# Reshaping an antibody Fv against ribosomal protein uS8

Target, small ribosomal subunit protein uS8: MPATNILANLFVTLYNNETRRKGECTILPTSKLGIEVLKTLQKDGYIGEFEHIDDKRGGKFKIKLLAKITKCGAISPRFKVKTDEFNNWEQQYLPAYDRGMLLVTTNQGVMSHHEATQKGIGGFLIGYVY

Starting Fv: VH: QVQLQESGPGLVKPSETLSLTCTVSGFSLRIPLIHWVRQAPGKGLEWLGVIASSGSTEYNTPFTSRLTISVDTSKNQFSLKLSSVTAADTAVYYCARFLHFALDHWGQGTLVTVSS VL: EIVLTQSPDFQSVTPKEKVTITCRASQSVINDLHWYQQKPDQSPKLLIKHASTLVSGIPSRFSGSGSGTDFTLTINSLEAEDAATYYCQQFFSGPLTFGQGTKLEIK

Modelled complex:
Amino acid sequence: MPATNILANLFVTLYNNETRRKGECTILPTSKLGIEVLKTLQKDGYIGEFEHIDDKRGGKFKIKLLAKITKCGAISPRFKVKTDEFNNWEQQYLPAYDRGMLLVTTNQGVMSHHEATQKGIGGFLIGYVY
Amino acid sequence: QVQLQESGPGLVKPSETLSLTCTVSGFSLRIPLIHWVRQAPGKGLEWLGVIASSGSTEYNTPFTSRLTISVDTSKNQFSLKLSSVTAADTAVYYCARFLHFALDHWGQGTLVTVSS
Amino acid sequence: EIVLTQSPDFQSVTPKEKVTITCRASQSVINDLHWYQQKPDQSPKLLIKHASTLVSGIPSRFSGSGSGTDFTLTINSLEAEDAATYYCQQFFSGPLTFGQGTKLEIK
Repeated sequence: MPATNILANLFVTLYNNETRRKGECTILPTSKLGIEVLKTLQKDGYIGEFEHIDDKRGGKFKIKLLAKITKCGAISPRFKVKTDEFNNWEQQYLPAYDRGMLLVTTNQGVMSHHEATQKGIGGFLIGYVY
Repeated sequence: QVQLQESGPGLVKPSETLSLTCTVSGFSLRIPLIHWVRQAPGKGLEWLGVIASSGSTEYNTPFTSRLTISVDTSKNQFSLKLSSVTAADTAVYYCARFLHFALDHWGQGTLVTVSS
Repeated sequence: EIVLTQSPDFQSVTPKEKVTITCRASQSVINDLHWYQQKPDQSPKLLIKHASTLVSGIPSRFSGSGSGTDFTLTINSLEAEDAATYYCQQFFSGPLTFGQGTKLEIK
């Protein structure tokens, strides 16, 4: 499956388990992109601790849920975004009160659009959460 | 007021390239998202692709080898080219604005007939 | 790709009655599903966004419900002007897809 489809499955699993108020969930298969996305979500407080379990069959993530996710999803296509364009994409994908974050893949890895703005770097939009 | 208007030749011969433009106005966002959708006579809606005015695109899988969507921001014009057309490409072609997850404004559409 | 299946394909309805149209997705789209109305010889018009949010200017007789894979468009007390084809559309994952359409006629 293309990386976009892998992210869509990751976000659906996070969303479904959050709305059912579960304390944790499991996502498989794993991916390098998935690890980076989960690290970014954790850094900004949307999920808790997670484990990447190498089971020799594609691996899995075990993720602690914090009831902080109202909605999340992948962005397709992965729109190229310049450093001065993040506000436009906030208006497209995030609530009107500057709530939530865009997930951006950059030459320095996956990060929030807040971090990308602070660093003055652009990249490609891959998802959103709020 | 948001407006979208498609234009093009109406009749295209088989094996040739279909070329359309969508002229837009009244958008409030700096980087509008424009989708192209077509509808064969008597049939349903088929998504063709999307372009941001920054140039980023995505095409529906069956069209990736034949479809080019582009933008001229100085003219607020979006273009669609579909190569090697057949009778199956006969349809009304729409451009539509994507805003807040929805196609909220559509052009009137332009009929393109592929015929000898 | 995500396949949307509408039911019924066609329905003939008496004015003032309630109409229900369903849309089933081949996988969860959460609430990233919209409904459009297309009258003969016209462009599609957005009616409902995010499964249940009525667009400004659309009559209150239209409503939407559902999440995940099963969605419903309801028209209470059908009016003659509601004769049209109705499409559901998901944008949860590319490529964007539409249901095959439901044509409503007024008896």

The site on uS8 included a helical face carrying Ala8, Val12 and Tyr15, a stretch from Lys71 through the Ser76–Lys80 loop, and a helix bearing Glu85, Asn88, Trp89, Gln92 and Tyr93. VL initially met Val12, Tyr15 and Lys71, while VH covered the loop and the Trp89 helix.

Antibody residues below are marked VH or VL and numbered sequentially along each chain; unmarked residues belong to uS8. All complexes were modeled, so both the contacts and the binding outcomes are predictions rather than measurements.

## The VH surface over Pro77, Phe79 and Trp89

The first mutant combined VH Ile31Arg, Leu33Ala, Thr57Arg and Glu58Thr, and was predicted to be strongly deleterious. Originally, VH Ile31 had rested against Glu85 and Asn88, and VH Leu33 against Phe79 and Trp89. VH Glu58 had hydrogen-bonded to Ser76 and touched Pro77, which VH Thr57 only grazed. The mutant could not be placed reliably, so its contacts were unknown. Lost hydrophobic packing was a plausible cause, and the starting Fv remained the working design.

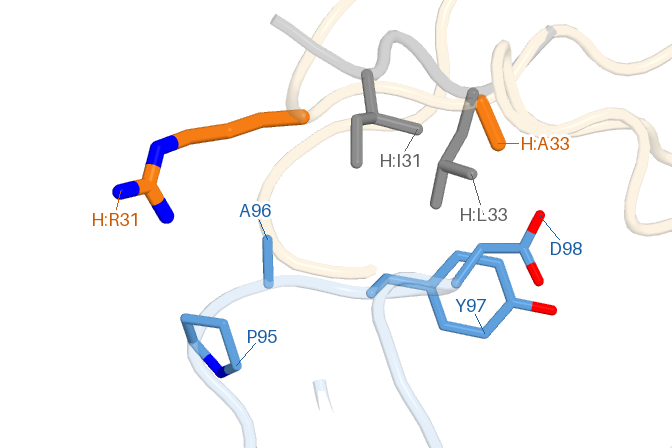
VH Ile31Arg and Leu33Ala near Pro95, Ala96, Tyr97 and Asp98, with the old binder laid onto the new pose, old side chains gray, new ones orange and target residues blue. In every panel, a dashed line is a polar contact in that particular model; the text goes by what most predictions agree on, which may be fewer bonds.

## CDR-H3, CDR-L3 and the two helices

Pairing VH Phe98Asn with VL Ser93Trp was expected to enhance affinity. VH residue 98 kept its backbone hydrogen bond to Gln92. VL Ser93 had lacked a steady partner, whereas the tryptophan reached Thr4, Ala8, Ala74 and Ser76 and hydrogen-bonded to Asn5. Elsewhere, VH Arg30 lost its salt bridge to Asp84. The large ring may have helped by burying more surface, but neither mutation was tried alone here. Both entered the working design.

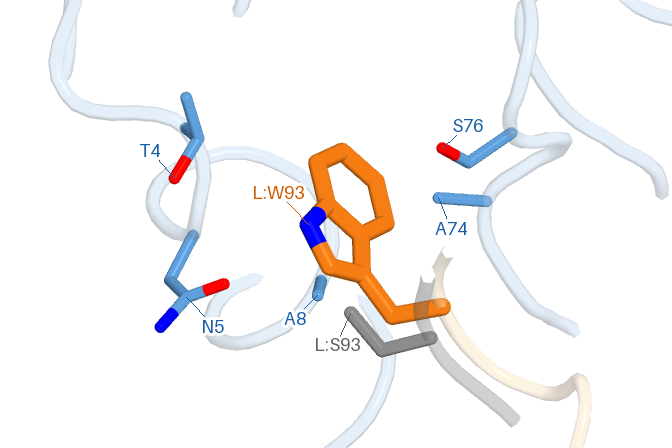
VL Ser93Trp with Thr4, Asn5, Ala8, Ala74 and Ser76.

Next came VH Glu58Ala, His100Gln and Phe101Leu with VL Pro95Ser, a set predicted to be beneficial. VH Ala58 still met Pro77, and VH Gln100 held on to Gln92 but lacked the histidine's contacts with Gln91 and Tyr93. VH Leu101 only brushed Tyr93, where phenylalanine had packed against both Tyr93 and Tyr128. VL residue 95 had no stable contact in either form. This sparser interface did not explain the gain, but all four mutations were carried forward.

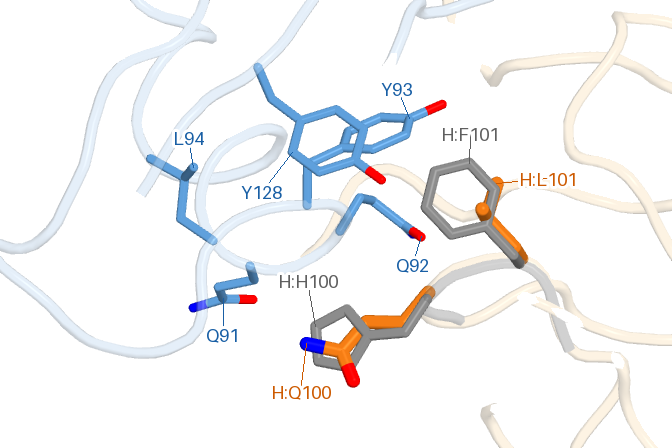
VH His100Gln and Phe101Leu beside Gln91, Gln92, Tyr93, Leu94 and Tyr128.

The reversion VL Trp93Ser was predicted to be roughly neutral. Packing against Asn5 and Ala8 gave way to a faint touch on Ser76, while VH picked up contacts with Asn88 and Gln91. The tryptophan thus seemed dispensable in this background, although it stayed in the working design.

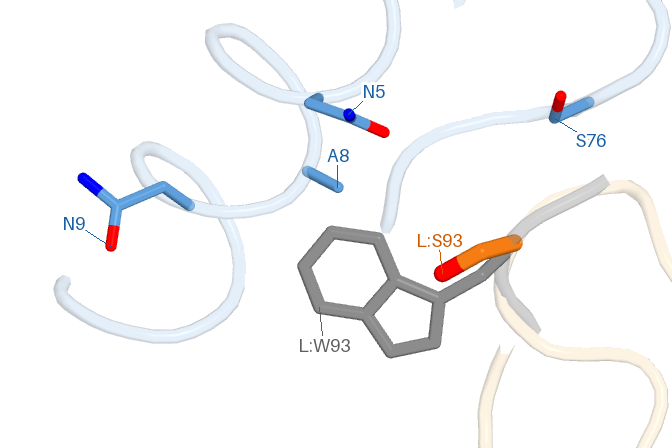
VL Trp93Ser near Asn5, Ala8, Asn9 and Ser76.

Another reversion, VH Gln100His, was expected to leave affinity about the same. Histidine kept the Gln92 contacts, regained Tyr93 and hydrogen-bonded to the Gln91 backbone, while VH Ile31 lost its packing on Asn88. Both residues bonded to Gln92 through their main chain, which may explain why either served. Glutamine was retained.

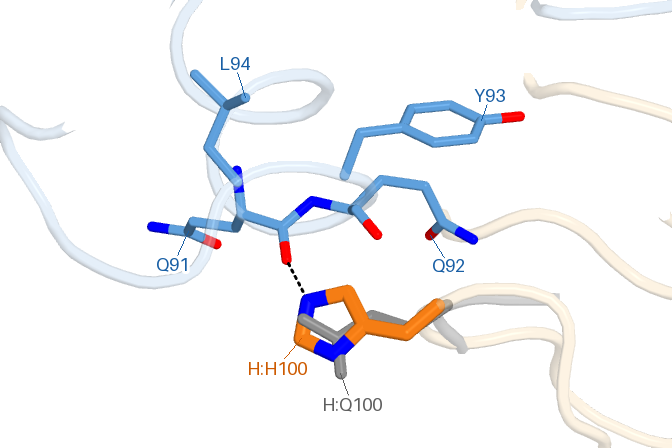
VH Gln100His alongside Gln91, Gln92, Tyr93 and Leu94.

## Around the Ser76–Lys80 loop

A mutant carrying VH Arg30Leu, Leu33Gln and Ser56Glu plus VL Ser28Phe was expected to reduce affinity sharply. VH Leu30 traded a hydrogen bond to Gln91 for packing on Asn88 and Trp89. VH Glu56 kept the serine's bond to the Lys80 backbone and spread onto Pro77 and Phe124, and VL Phe28 covered Val12, Tyr15 and Asn16. However, VH residues 33 and 52 both lost Trp89. A polar amide beside that aromatic patch may have outweighed the added contacts, and the set was dropped.

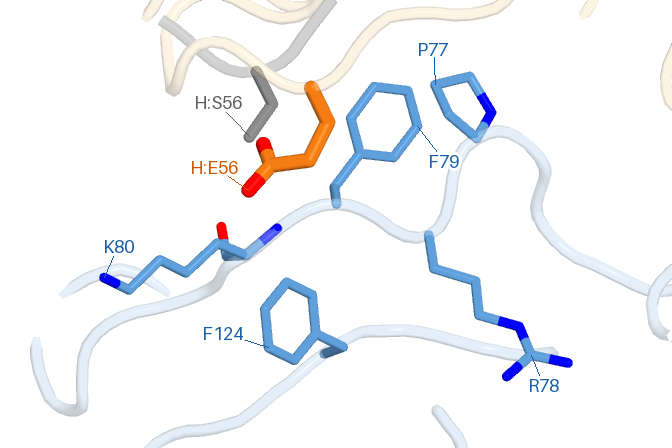
VH Ser56Glu among Pro77, Arg78, Phe79, Lys80 and Phe124.

On its own, VL Gly94Leu was predicted to be deleterious. The glycine in CDR-L3 had skimmed Ser76 and Pro77; leucine reached Thr4 and made a backbone hydrogen bond to Ser76. Meanwhile VL Ile30 lost Val12 and VL Phe91 lost Pro77, suggesting a less favorable seating of VL. Glycine stayed.

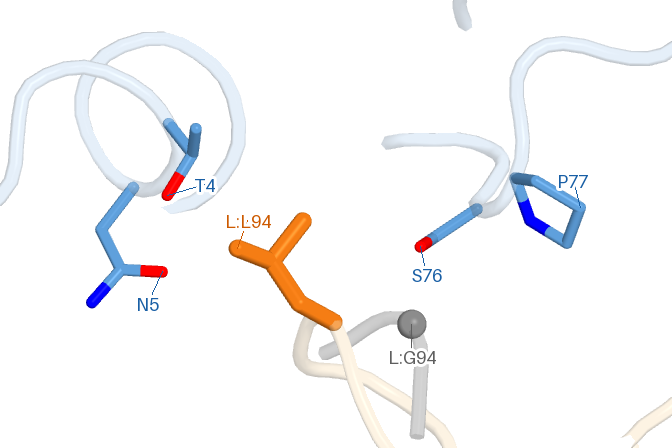
VL Gly94Leu with Thr4, Asn5, Ser76 and Pro77.

At the same position, VL Gly94Trp came out about neutral in the prediction. Its ring lay against Ser76 and Pro77, perhaps offsetting the loss of the VH Ser56 bond to Lys80 and the VL Phe91 contact with Pro77. Bulk alone therefore could not explain the leucine result. The working design again kept glycine.

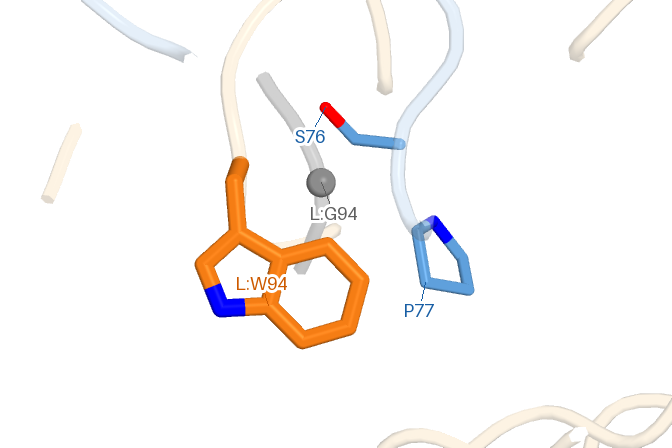
VL Gly94Trp beside Ser76 and Pro77.

Together, VH Ser56Met and Asn98Ser with VL Ser28Val and Asn31Thr were expected to reduce affinity. VH Met56 lay along Arg78, Phe79 and Lys80 but, having no hydroxyl, gave up the bond to the Lys80 backbone. VH Ser98 and VL Thr31 preserved hydrogen bonds to Gln92 and Lys71 respectively, and VL Val28 made firmer contact with Val12. The salt bridge from VL Asp32 to Lys71 also disappeared. The polar losses may have mattered, and none of these mutations was kept.

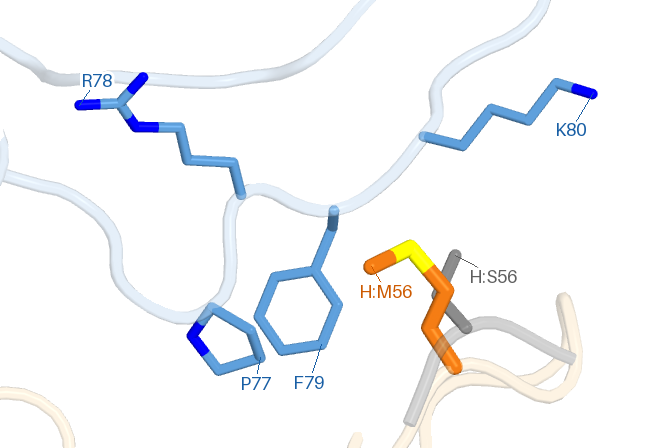
VH Ser56Met next to Pro77, Arg78, Phe79 and Lys80.

## Contacts at Tyr93 and Pro77

The combination of VH Leu101Trp and VL Phe91Leu was predicted to be deleterious. The tryptophan restored aromatic packing against Tyr93 and Tyr128, but VL Leu91 no longer reached Pro77. CDR-L1 also lost packing on Val12 and its salt bridge to Lys71. Either mutation could have been responsible, and both were discarded.

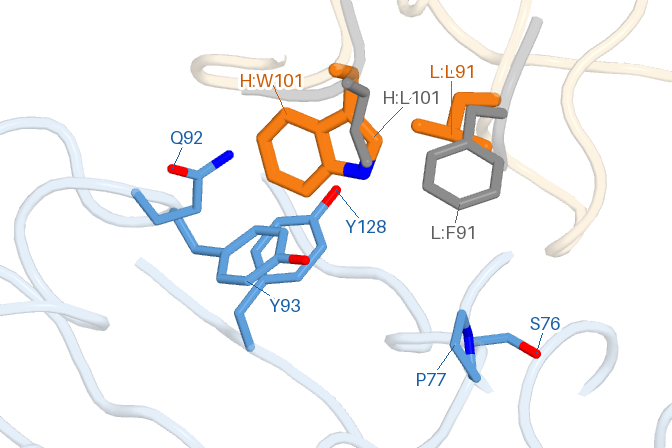
VH Leu101Trp and VL Phe91Leu with Ser76, Pro77, Gln92, Tyr93 and Tyr128.

VH Thr57Lys, in CDR-H2, was expected to enhance affinity slightly. Threonine had made no consistent contact, and lysine only grazed Pro77, although VH Val50 now settled against that proline. No salt bridge appeared, so the benefit may have been indirect. The lysine joined the working design.

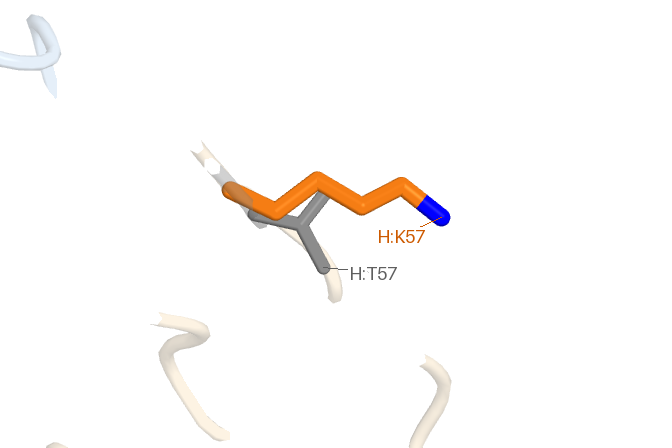
VH Thr57Lys, with no target residue close enough to be drawn.

For VL Phe91His, the prediction was mildly beneficial. Phenylalanine had by then only skimmed Ser76 and Pro77, and histidine just brushed Ser76. Further away, VH Gln100 gained a hydrogen bond to the Leu94 backbone, VH Leu101 met Tyr93 and VL Phe92 met Ala8, while VH Asn98 lost a bond to Gln92. The smaller, more polar ring may have let neighboring loops settle better. It was carried forward.

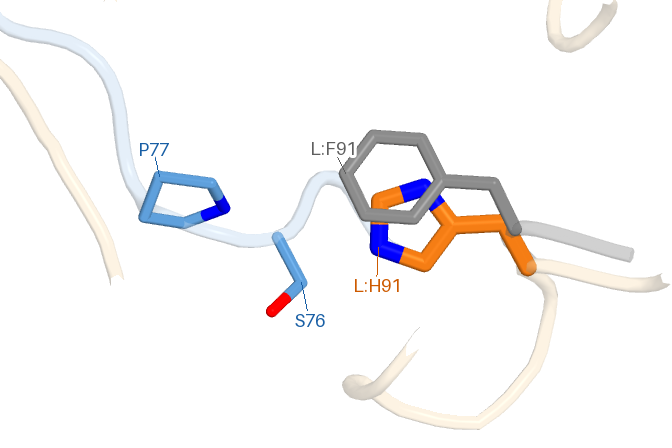
VL Phe91His near Ser76 and Pro77.

## The Trp89 helix and the Val12 face

Introducing VH Leu29His and Leu33Trp with VL Phe92Met and Trp93Tyr was predicted to be severely deleterious. In the working design, VH Leu29 touched Gln91, VH Leu33 sat among Phe79, Trp89 and Gln92, and the two VL aromatics covered Ala8 and Val12. No trustworthy binding orientation emerged for the mutant. Tryptophan may have crowded the leucine's niche, but that remained a guess, and the set was rejected.

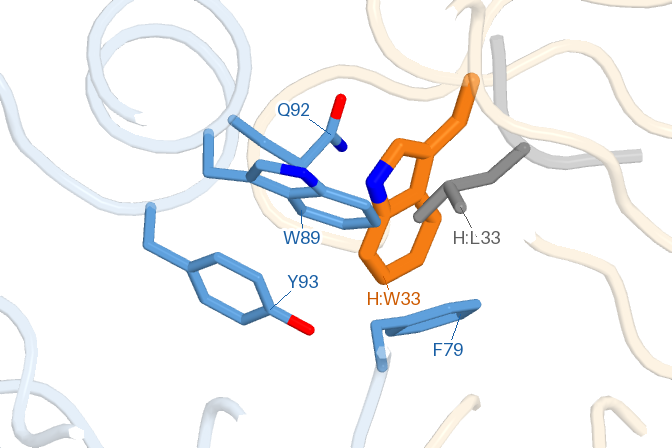
VH Leu33Trp with Phe79, Trp89, Gln92 and Tyr93.

VH Arg30Tyr, Ile31Lys and Leu33Asn, combined with VL Phe92Trp, were expected to reduce affinity greatly. VH residue 30 moved from Asn88 to Gln91 and Gln92, and VH Lys31 exchanged the isoleucine's packing for a salt bridge to Glu85 and a backbone bond to Asn88. VH Asn33 retained only Phe79. VL Trp92 kept Val12 and swapped Ala8 for Phe11 and Gly73. Uncovering Trp89 probably contributed, as may the lost main-chain bond between VH Gln100 and Gln92. The working design was unchanged.

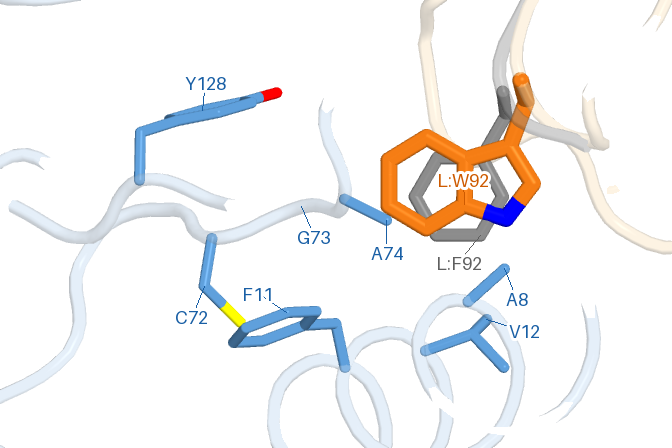
VL Phe92Trp among Ala8, Phe11, Val12, Cys72, Gly73, Ala74 and Tyr128.

The single mutation VH Leu99Gly was predicted to be deleterious. Leucine had made only glancing contact with Gln91 and Gln92, and glycine still grazed Gln92. Yet VH Gln100 lost its main-chain bond to Gln92, and VH Leu29 and Arg30 lost their packing on the helix. The leucine may have supported a CDR-H3 shape that flexible glycine could not hold, and it was retained.

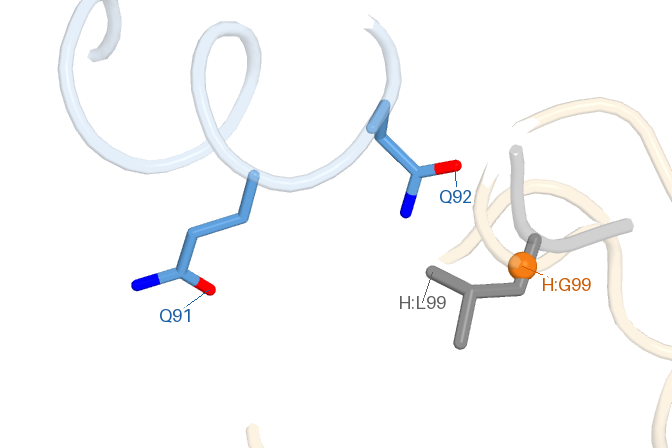
VH Leu99Gly beside Gln91 and Gln92.

## The whole interface

The best design carried VH Thr57Lys, Glu58Ala, Phe98Asn, His100Gln and Phe101Leu, with VL Phe91His, Ser93Trp and Pro95Ser. Its interface was modeled confidently, and it was predicted to be far better than the starting Fv.

Final Fv: VH: QVQLQESGPGLVKPSETLSLTCTVSGFSLRIPLIHWVRQAPGKGLEWLGVIASSGSKAYNTPFTSRLTISVDTSKNQFSLKLSSVTAADTAVYYCARNLQLALDHWGQGTLVTVSS VL: EIVLTQSPDFQSVTPKEKVTITCRASQSVINDLHWYQQKPDQSPKLLIKHASTLVSGIPSRFSGSGSGTDFTLTINSLEAEDAATYYCQQHFWGSLTFGQGTKLEIK

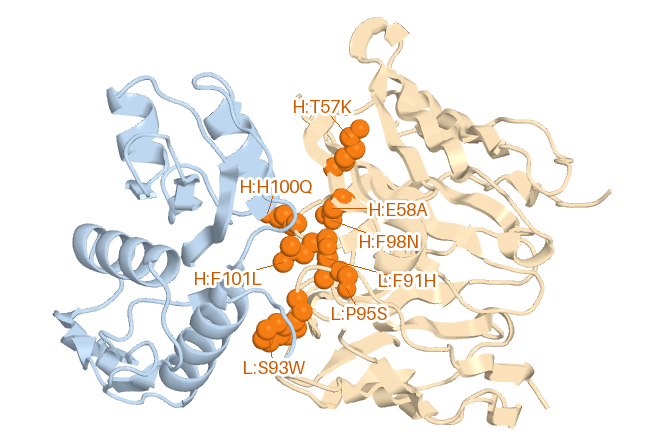
The final complex, with uS8 pale blue, the Fv pale orange and side chains that differ from the start as orange spheres.

The predictions favored aliphatic cover over Phe79 and Trp89, supplied by VH Ile31, Leu33 and Ala52. Every strongly deleterious mutant replaced VH Leu33 with something smaller, polar or much larger, though always alongside other mutations. The favored design also used VH Ser56 to hydrogen-bond to the Lys80 backbone, and small VH Val50 and Ala58 side chains against Pro77.

In CDR-H3, the models favored a main-chain bond to Gln92 from either glutamine or histidine at VH 100, with leucine rather than glycine at VH 99. On the other side, VL Asn31 and His50 gave Lys71 polar partners, and VL Phe92 and Trp93 covered Ala8 and Val12, though serine had been tolerated at VL 93. VH Lys57 and VL His91 each added a small predicted benefit.

The predictions argued against uncovering Trp89, loosening CDR-H3 or placing leucine at VL 94. They gave little reason to chase extra peripheral contacts at the expense of existing packing and hydrogen bonds.